# Side-chain swaps in a minibinder against Enterococcus YerC/YecD

The target was the TrpR-related protein YerC/YecD from Enterococcus.

Target sequence: MKIDKIQDGHGDEFFRSLLALETLEDCYNYFDDLMTLKELDSMIQRFEVAKLLVLNKTYSDISEATGSSTTTISRVKRILDEGNGGLLEMVHRIDEQDDRELHR

Starting binder sequence: SNHSSADLQALIDELDDKGSDIEKYFKDNPGLTEKEANEILQGYHLEAFDLMEDYSEDQQDKVDAFLNEKHFSLLDVAMNN

Predicted starting complex, target first:
């Protein structure tokens, strides 16, 4: 793990605030207050690109579905292939939740 | 920390030259799937990211636009070859 472990780190406080979110409404309220719409749209787009990459969609399909440039897609692919696994794990967890909701 | 307009154009010209090498590879190796071609083009993007690391955000946006157009142009060569 490359993350700097600062005992009084403001990063820990911020990440604990994320862990305190309980509902989708909490998330929308918190991030709408915290971020610009441009910043939030960028994060949402990266997550959607990651989902489609995990599903082995082509760059053409992903670009059409998300409006992302190939450079955005390539940056997300590098994160999935060479990153810490956090994004990949979260995509898997969300996919598992969606599958359970559609389970007959 | 500053790159001139001439530096930016030289970078784009270098990336265009690298793109020409990829175009030749695709023409010499017909039958690639789109997935295989995109893996080669991923390497092209990664090289570009390293080369433009010190450029300003506005200059990187211009390189990104070039790379996006070049990606689909090269992909067309690979798929229609």

All structures and binding effects described here were inferred by computation rather than measured.

## Around target Tyr59 and Thr70

The first variant put tyrosine in place of binder His71, and predicted binding improved greatly. Both rings lay against target Tyr59 and Thr70, so the larger one may simply have filled that surface better. Elsewhere, binder His45 gained a hydrogen bond to target Ser74, while binder Gln42 lost its hydrogen bonds to target Tyr59 and Ser74. These contacts alone did not explain so large a gain. Tyr71 was carried forward into the parent sequence, the best design at any given point.

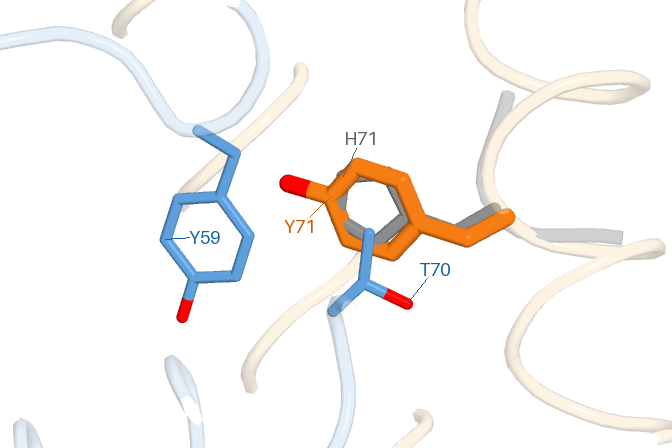
Tyrosine in place of binder His71 beside target Tyr59 and Thr70, with the old side chain gray, the new one orange and target residues blue. Each close-up shows one of several predicted models, with close polar atoms joined by dashes; some don't hold up in repeat predictions, and the text doesn't count them.

Given lysine in place of binder Phe72, binding was expected to be far weaker than for the parent sequence. The phenyl ring had rested on target Thr70, whereas lysine found no lasting partner. Binder Glu34 also let go of target Thr58, and binder Asn38 of target Tyr59, suggesting that a flexible, charged chain here unsettled the neighboring interface. Phe72 stayed.

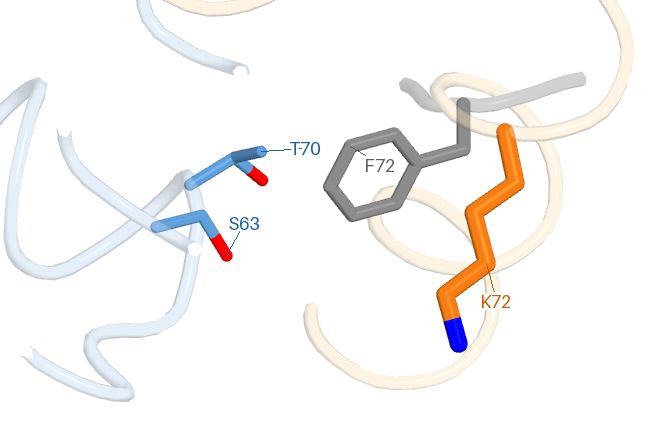
Lysine in place of binder Phe72, with target Ser63 and Thr70.

With aspartate in place of Asn38 on the binder, computed affinity rose above that of the parent sequence. Asparagine had leaned on target Tyr59; aspartate lay against target Thr58 and hydrogen-bonded to the Tyr59 backbone. The target passes from loop into helix there, where an exposed backbone NH would plausibly suit a carboxylate. New hydrogen bonds also joined binder Lys35 to target Asn56 and binder His45 to target Thr70, although binder Glu34 left target Thr58 and Ser60 and sat near the like charge of target Asp61. Asp38 joined the parent sequence.

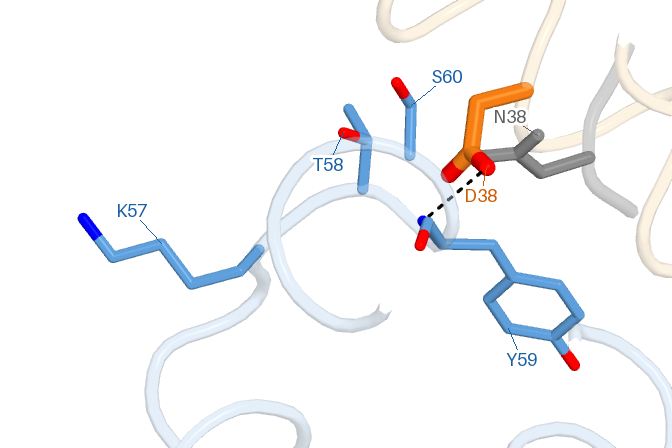
Aspartate in place of binder Asn38, with target Lys57, Thr58, Tyr59 and Ser60.

## Along the target helix from Thr70 to Arg78

A variant with glutamate in place of binder Asp50 was predicted to come out level with the parent sequence. Aspartate had formed a salt bridge with target Arg78, which the longer acid did not keep. The backbone of binder Leu46 also lost a hydrogen bond to that arginine, while binder Gln42 gained contact with target Lys77. The bridge may have been worth little, as is common where water competes for the charges. Asp50 was retained.

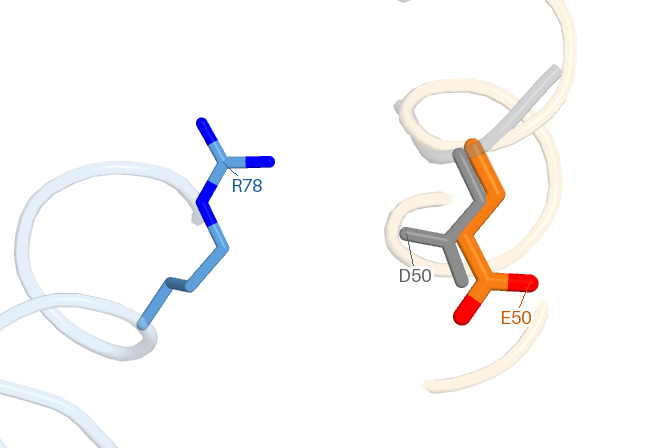
Glutamate in place of binder Asp50, with target Arg78.

The modelled consequence of leucine in place of binder His45 was preserved binding. Histidine had covered target Thr70, Thr71 and Ser74 and hydrogen-bonded to Thr70. Leucine gave up that bond and settled against target Tyr59, Thr70 and Ser74, so covering the patch seemed to matter more than bonding to it. The swap was not adopted.

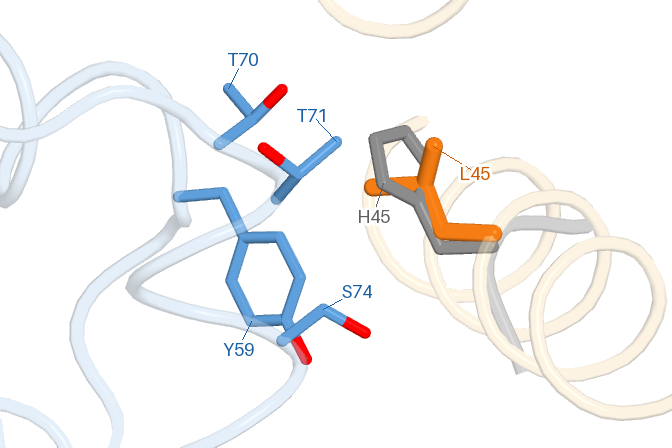
Leucine in place of binder His45, with target Tyr59, Thr70, Thr71 and Ser74.

Phenylalanine in place of binder His45 did essentially nothing to predicted binding. Its ring lay over target Thr70, Thr71 and Ser74 as histidine had, without the hydrogen bond to Thr70. Threonine offers a methyl group as well as a hydroxyl, which may be why a nonpolar partner served equally well. His45 remained.

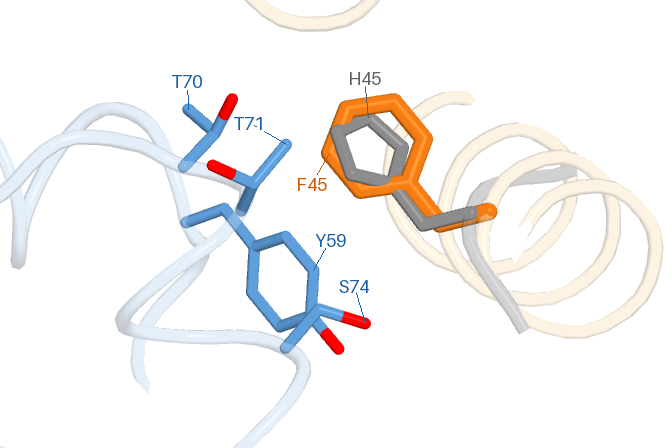
Phenylalanine in place of binder His45, with target Tyr59, Thr70, Thr71 and Ser74.

Given histidine in place of binder Gln42, binding was expected to improve on the parent sequence. Glutamine had by then only rested against target Tyr59. Histidine hydrogen-bonded to target Tyr59 and Ser74 and fitted against Ser74 and Lys77; a rigid ring able to donate and accept was probably well suited to spanning those hydroxyls. Binder Glu34 moved away from target Asp61 and back to Thr58 and Ser60. Binder Lys35 shifted a hydrogen bond from the backbone of target Asn56 to that of Lys57, and binder Asp38 lost touch with target Thr58. His42 was carried forward.

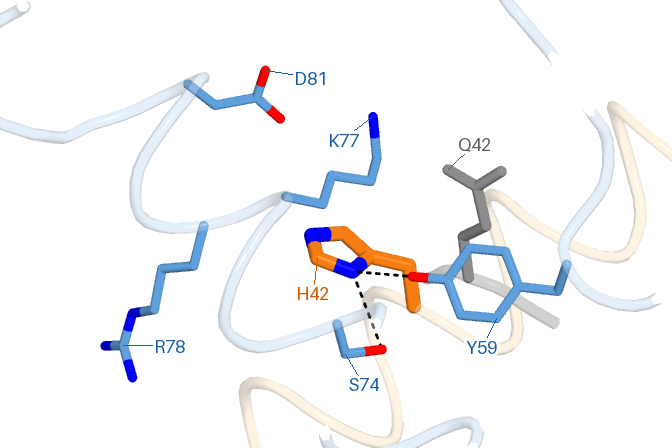
Histidine in place of binder Gln42, with target Tyr59, Ser74, Lys77, Arg78 and Asp81.

## The binder's third helix opposite target Ser60 and Thr70

With serine in place of Leu75 on the binder, computed affinity matched that of the parent sequence. Leucine had only grazed target Ser60, and serine made no consistent contact, so there was presumably little packing to lose. Binder Glu34 dropped its hydrogen bond to target Ser60 at no evident cost. Leu75 stayed.

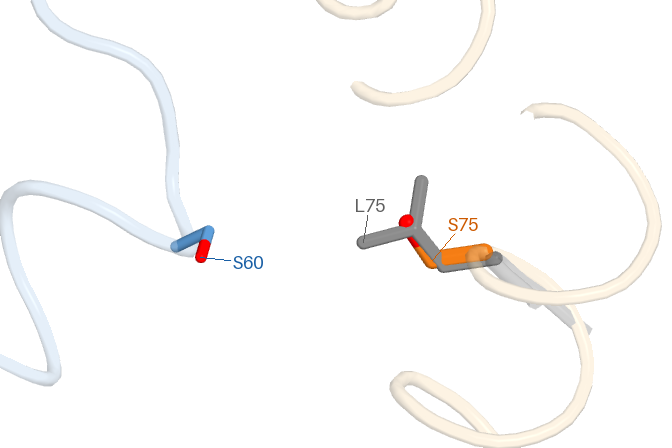
Serine in place of binder Leu75, with target Ser60.

If tested, leucine in place of binder Phe72 would be expected to run level with the parent sequence. Leucine merely brushed target Thr70, where the ring had made fuller contact. Set beside the lysine variant, this suggested that the earlier penalty owed more to adding a charge or losing nonpolar character than to losing the ring itself. Phe72 was kept.

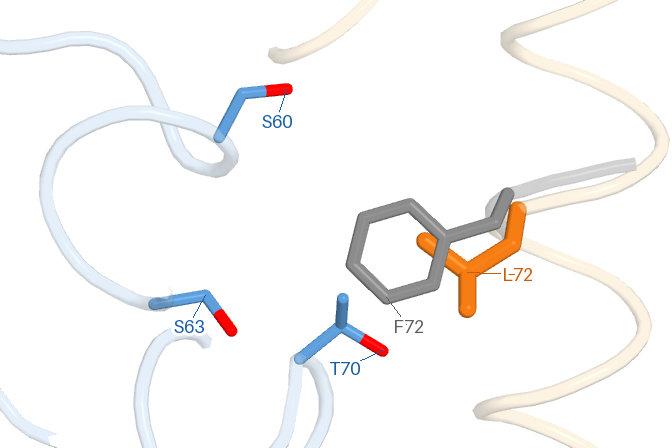
Leucine in place of binder Phe72, with target Ser60, Ser63 and Thr70.

The predicted result of aspartate in place of binder Asn68 was much the same binding. Like asparagine, it sat against target Ser69 and hydrogen-bonded to the side chain and backbone of target Thr70, and it added some packing on that threonine. The two residues share a shape and an accepting oxygen, which probably sufficed. Asn68 remained.

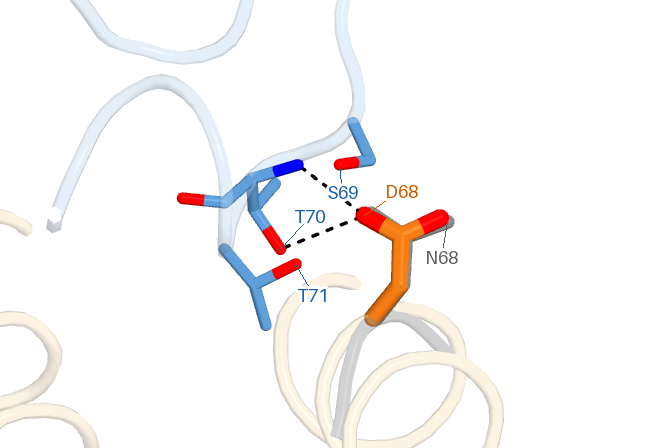
Aspartate in place of binder Asn68, with target Ser69, Thr70 and Thr71.

## The target loop before Tyr59, and the binder's first helix

Isoleucine in place of binder Asp38 sharply reduced predicted binding relative to the parent sequence. It still touched target Tyr59, but a hydrocarbon side chain could not keep aspartate's hydrogen bond to that residue's backbone. Binder Glu34 also lost target Thr58 and Ser60, and binder Lys35 lost its hydrogen bond to target Asn56. Asp38 thus appeared to anchor this whole polar stretch, and it stayed.

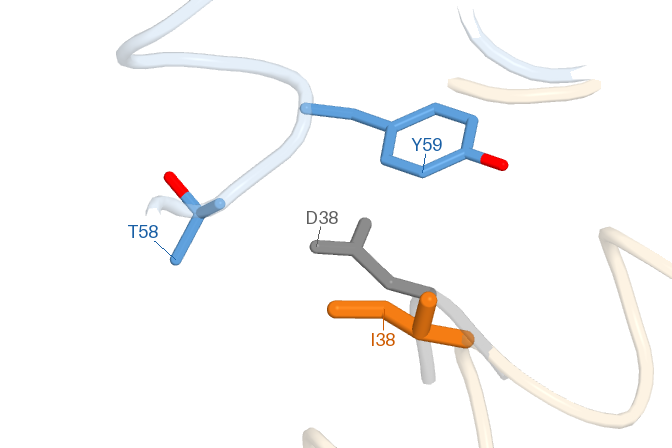
Isoleucine in place of binder Asp38, with target Thr58 and Tyr59.

Given glutamate in place of binder Ser5, expected binding was essentially unaltered. This position lay on the first helix, and neither side chain engaged the target, so the added charge presumably had nothing to act on. The swap was set aside.

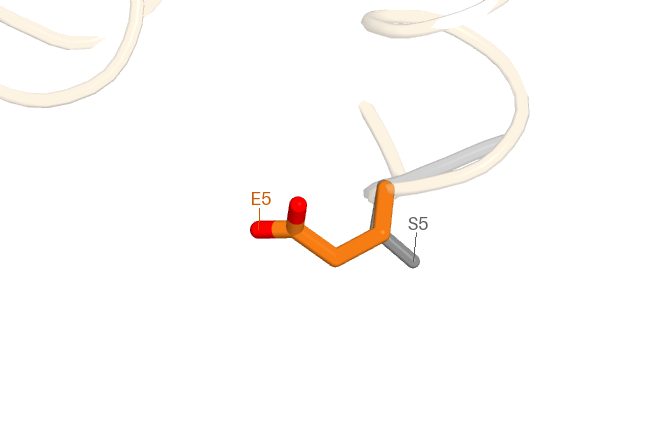
Glutamate in place of binder Ser5, with no target residue near enough to draw.

## Target Thr71 and the edges of the site

With glutamine in place of His45 on the binder, modelled affinity stayed about that of the parent sequence. Glutamine kept histidine's packing on target Thr70, Thr71 and Ser74 and its hydrogen bond to Ser74, and it also bonded to Thr70. Adding a polar bond here made no more difference than removing one had, again pointing to surface coverage as the likely role. His45 was retained.

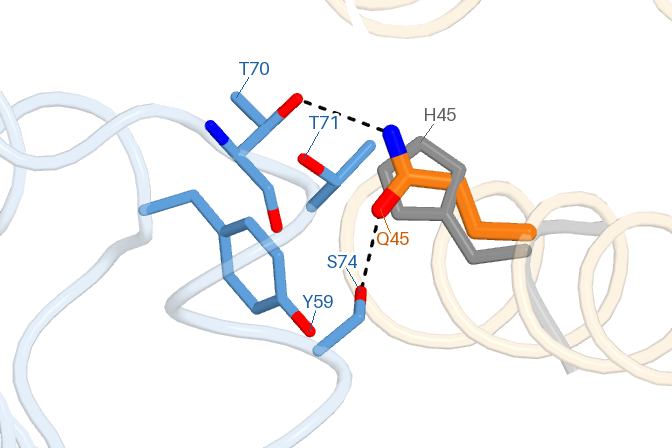
Glutamine in place of binder His45, with target Tyr59, Thr70, Thr71 and Ser74.

A variant with glutamine in place of binder Asp50 was predicted to finish even with the parent sequence. The neutral amide lost the salt bridge to target Arg78 and formed nothing stable instead, so even the negative charge seemed dispensable. The parent sequence kept Asp50.

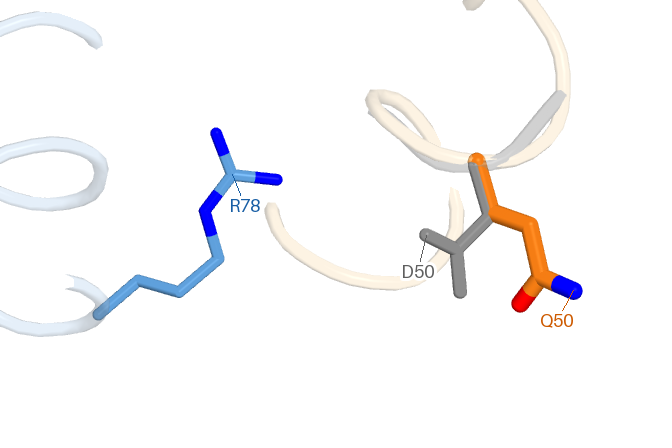
Glutamine in place of binder Asp50, with target Arg78.

The computed consequence of alanine in place of binder Leu75 was preserved binding. As with serine, the glancing contact with target Ser60 disappeared, along with the hydrogen bond from binder Glu34 to that residue. Small side chains, polar or not, were apparently tolerated here. The swap was not taken up.

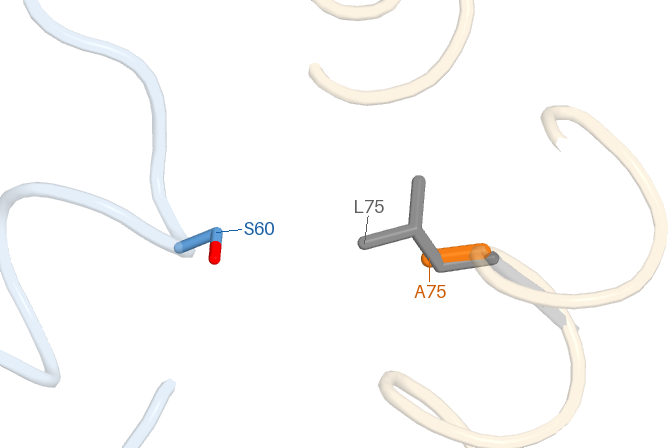
Alanine in place of binder Leu75, with target Ser60.

Tyrosine in place of binder Leu67 reduced predicted binding relative to the parent sequence. Leucine had been seated against target Thr71, whereas tyrosine only skimmed target Thr70 and Thr71. Binder His45 also switched its hydrogen bond from target Ser74 to Thr70. The long, flat ring probably fitted poorly in a space that suited a compact branched chain. Leu67 stayed.

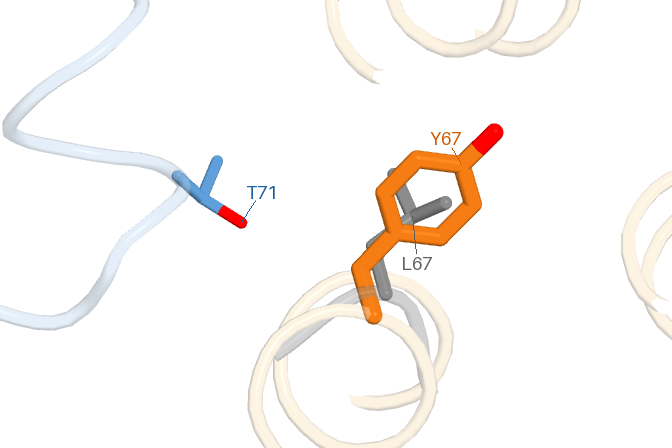
Tyrosine in place of binder Leu67, with target Thr71.

## The target's basic residues Arg75, Lys77 and Arg78

Given glutamate in place of binder Asp50 again, now in a parent sequence carrying His42, binding was expected to be about unchanged. The salt bridge to target Arg78 was lost as before, this time with no contact gained elsewhere, which strengthened the inference that it contributed little. Asp50 remained.

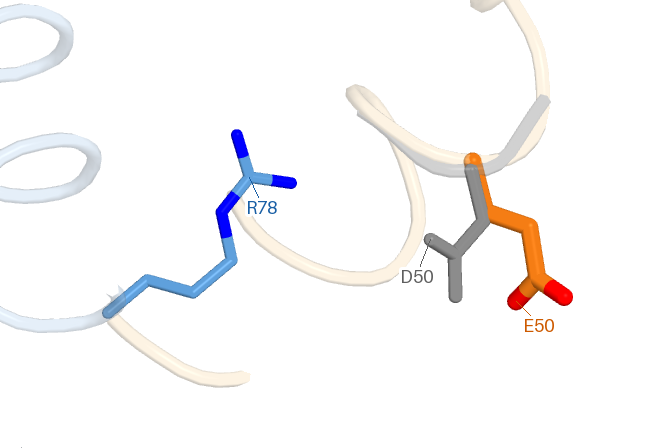
Glutamate in place of binder Asp50, shown beside target Arg78.

With aspartate in place of Glu39 on the binder, computed affinity was on a par with the parent sequence. Glutamate had formed a salt bridge with target Lys77, which the shorter acid scarcely reached. This ion pair, too, seemed to add little. Glu39 was kept.

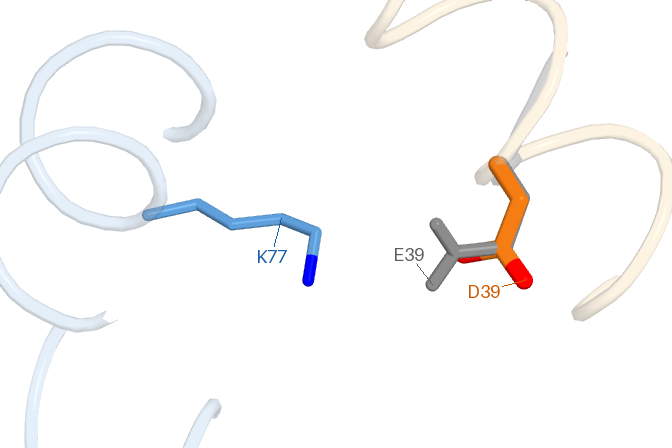
Aspartate in place of binder Glu39, with target Lys77.

If tested, tyrosine in place of binder Met52 would be expected to come out level with the parent sequence. Methionine had lightly touched target Arg75, and tyrosine made a hydrogen bond to it. That bond may only have replaced bonds to water, and the swap was not carried forward.

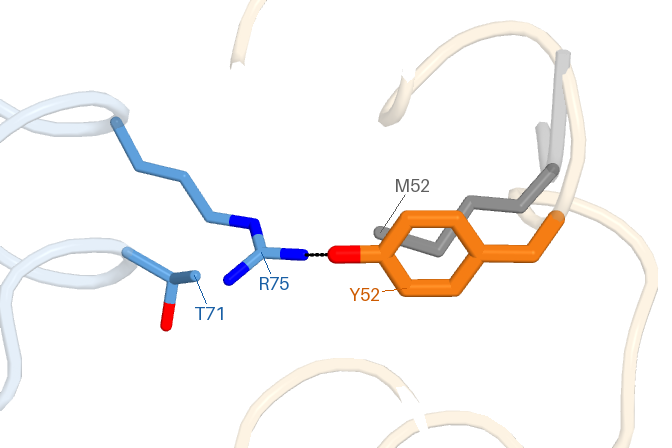
Tyrosine in place of binder Met52, with target Thr71 and Arg75.

## The interface as a whole

The best design combined aspartate in place of binder Asn38, histidine in place of Gln42 and tyrosine in place of His71. It was predicted to bind far better than the starting binder, and its interface was modelled with confidence.

Final binder sequence: SNHSSADLQALIDELDDKGSDIEKYFKDNPGLTEKEADEILHGYHLEAFDLMEDYSEDQQDKVDAFLNEKYFSLLDVAMNN

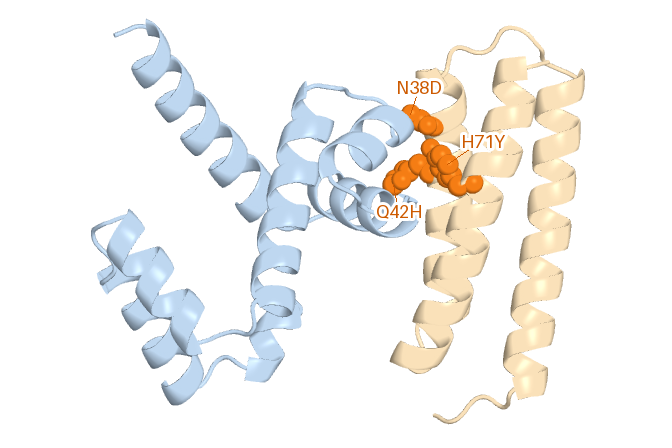
The whole final complex, with the target pale blue, the binder pale orange and the side chains that differ from the start as orange spheres.

The predictions favored a binder that met target Tyr59 in several ways: an aspartate at binder position 38 to hydrogen-bond to its backbone, a histidine at 42 to link it to target Ser74, and a tyrosine at 71 to lie against it and target Thr70. Around target Thr70 and Thr71, they favored compact leucine at binder position 67 and a nonpolar residue, phenylalanine or leucine, at 72. Asparagine and aspartate served equally at binder position 68, as did histidine, leucine, phenylalanine and glutamine at 45. Binder Leu46, Phe49 and Asp64 also lined the site, and Glu34 and Lys35 reached the target loop, but none of these was varied.

The salt bridges from binder positions 39 and 50 could be given up, and the swaps tried at 5, 52 and 75 left predicted binding about where it was. What the predictions argued against was replacing the hydrogen-bonding aspartate at binder position 38 with isoleucine, putting a charged lysine at 72 and, less severely, putting a bulky tyrosine at 67.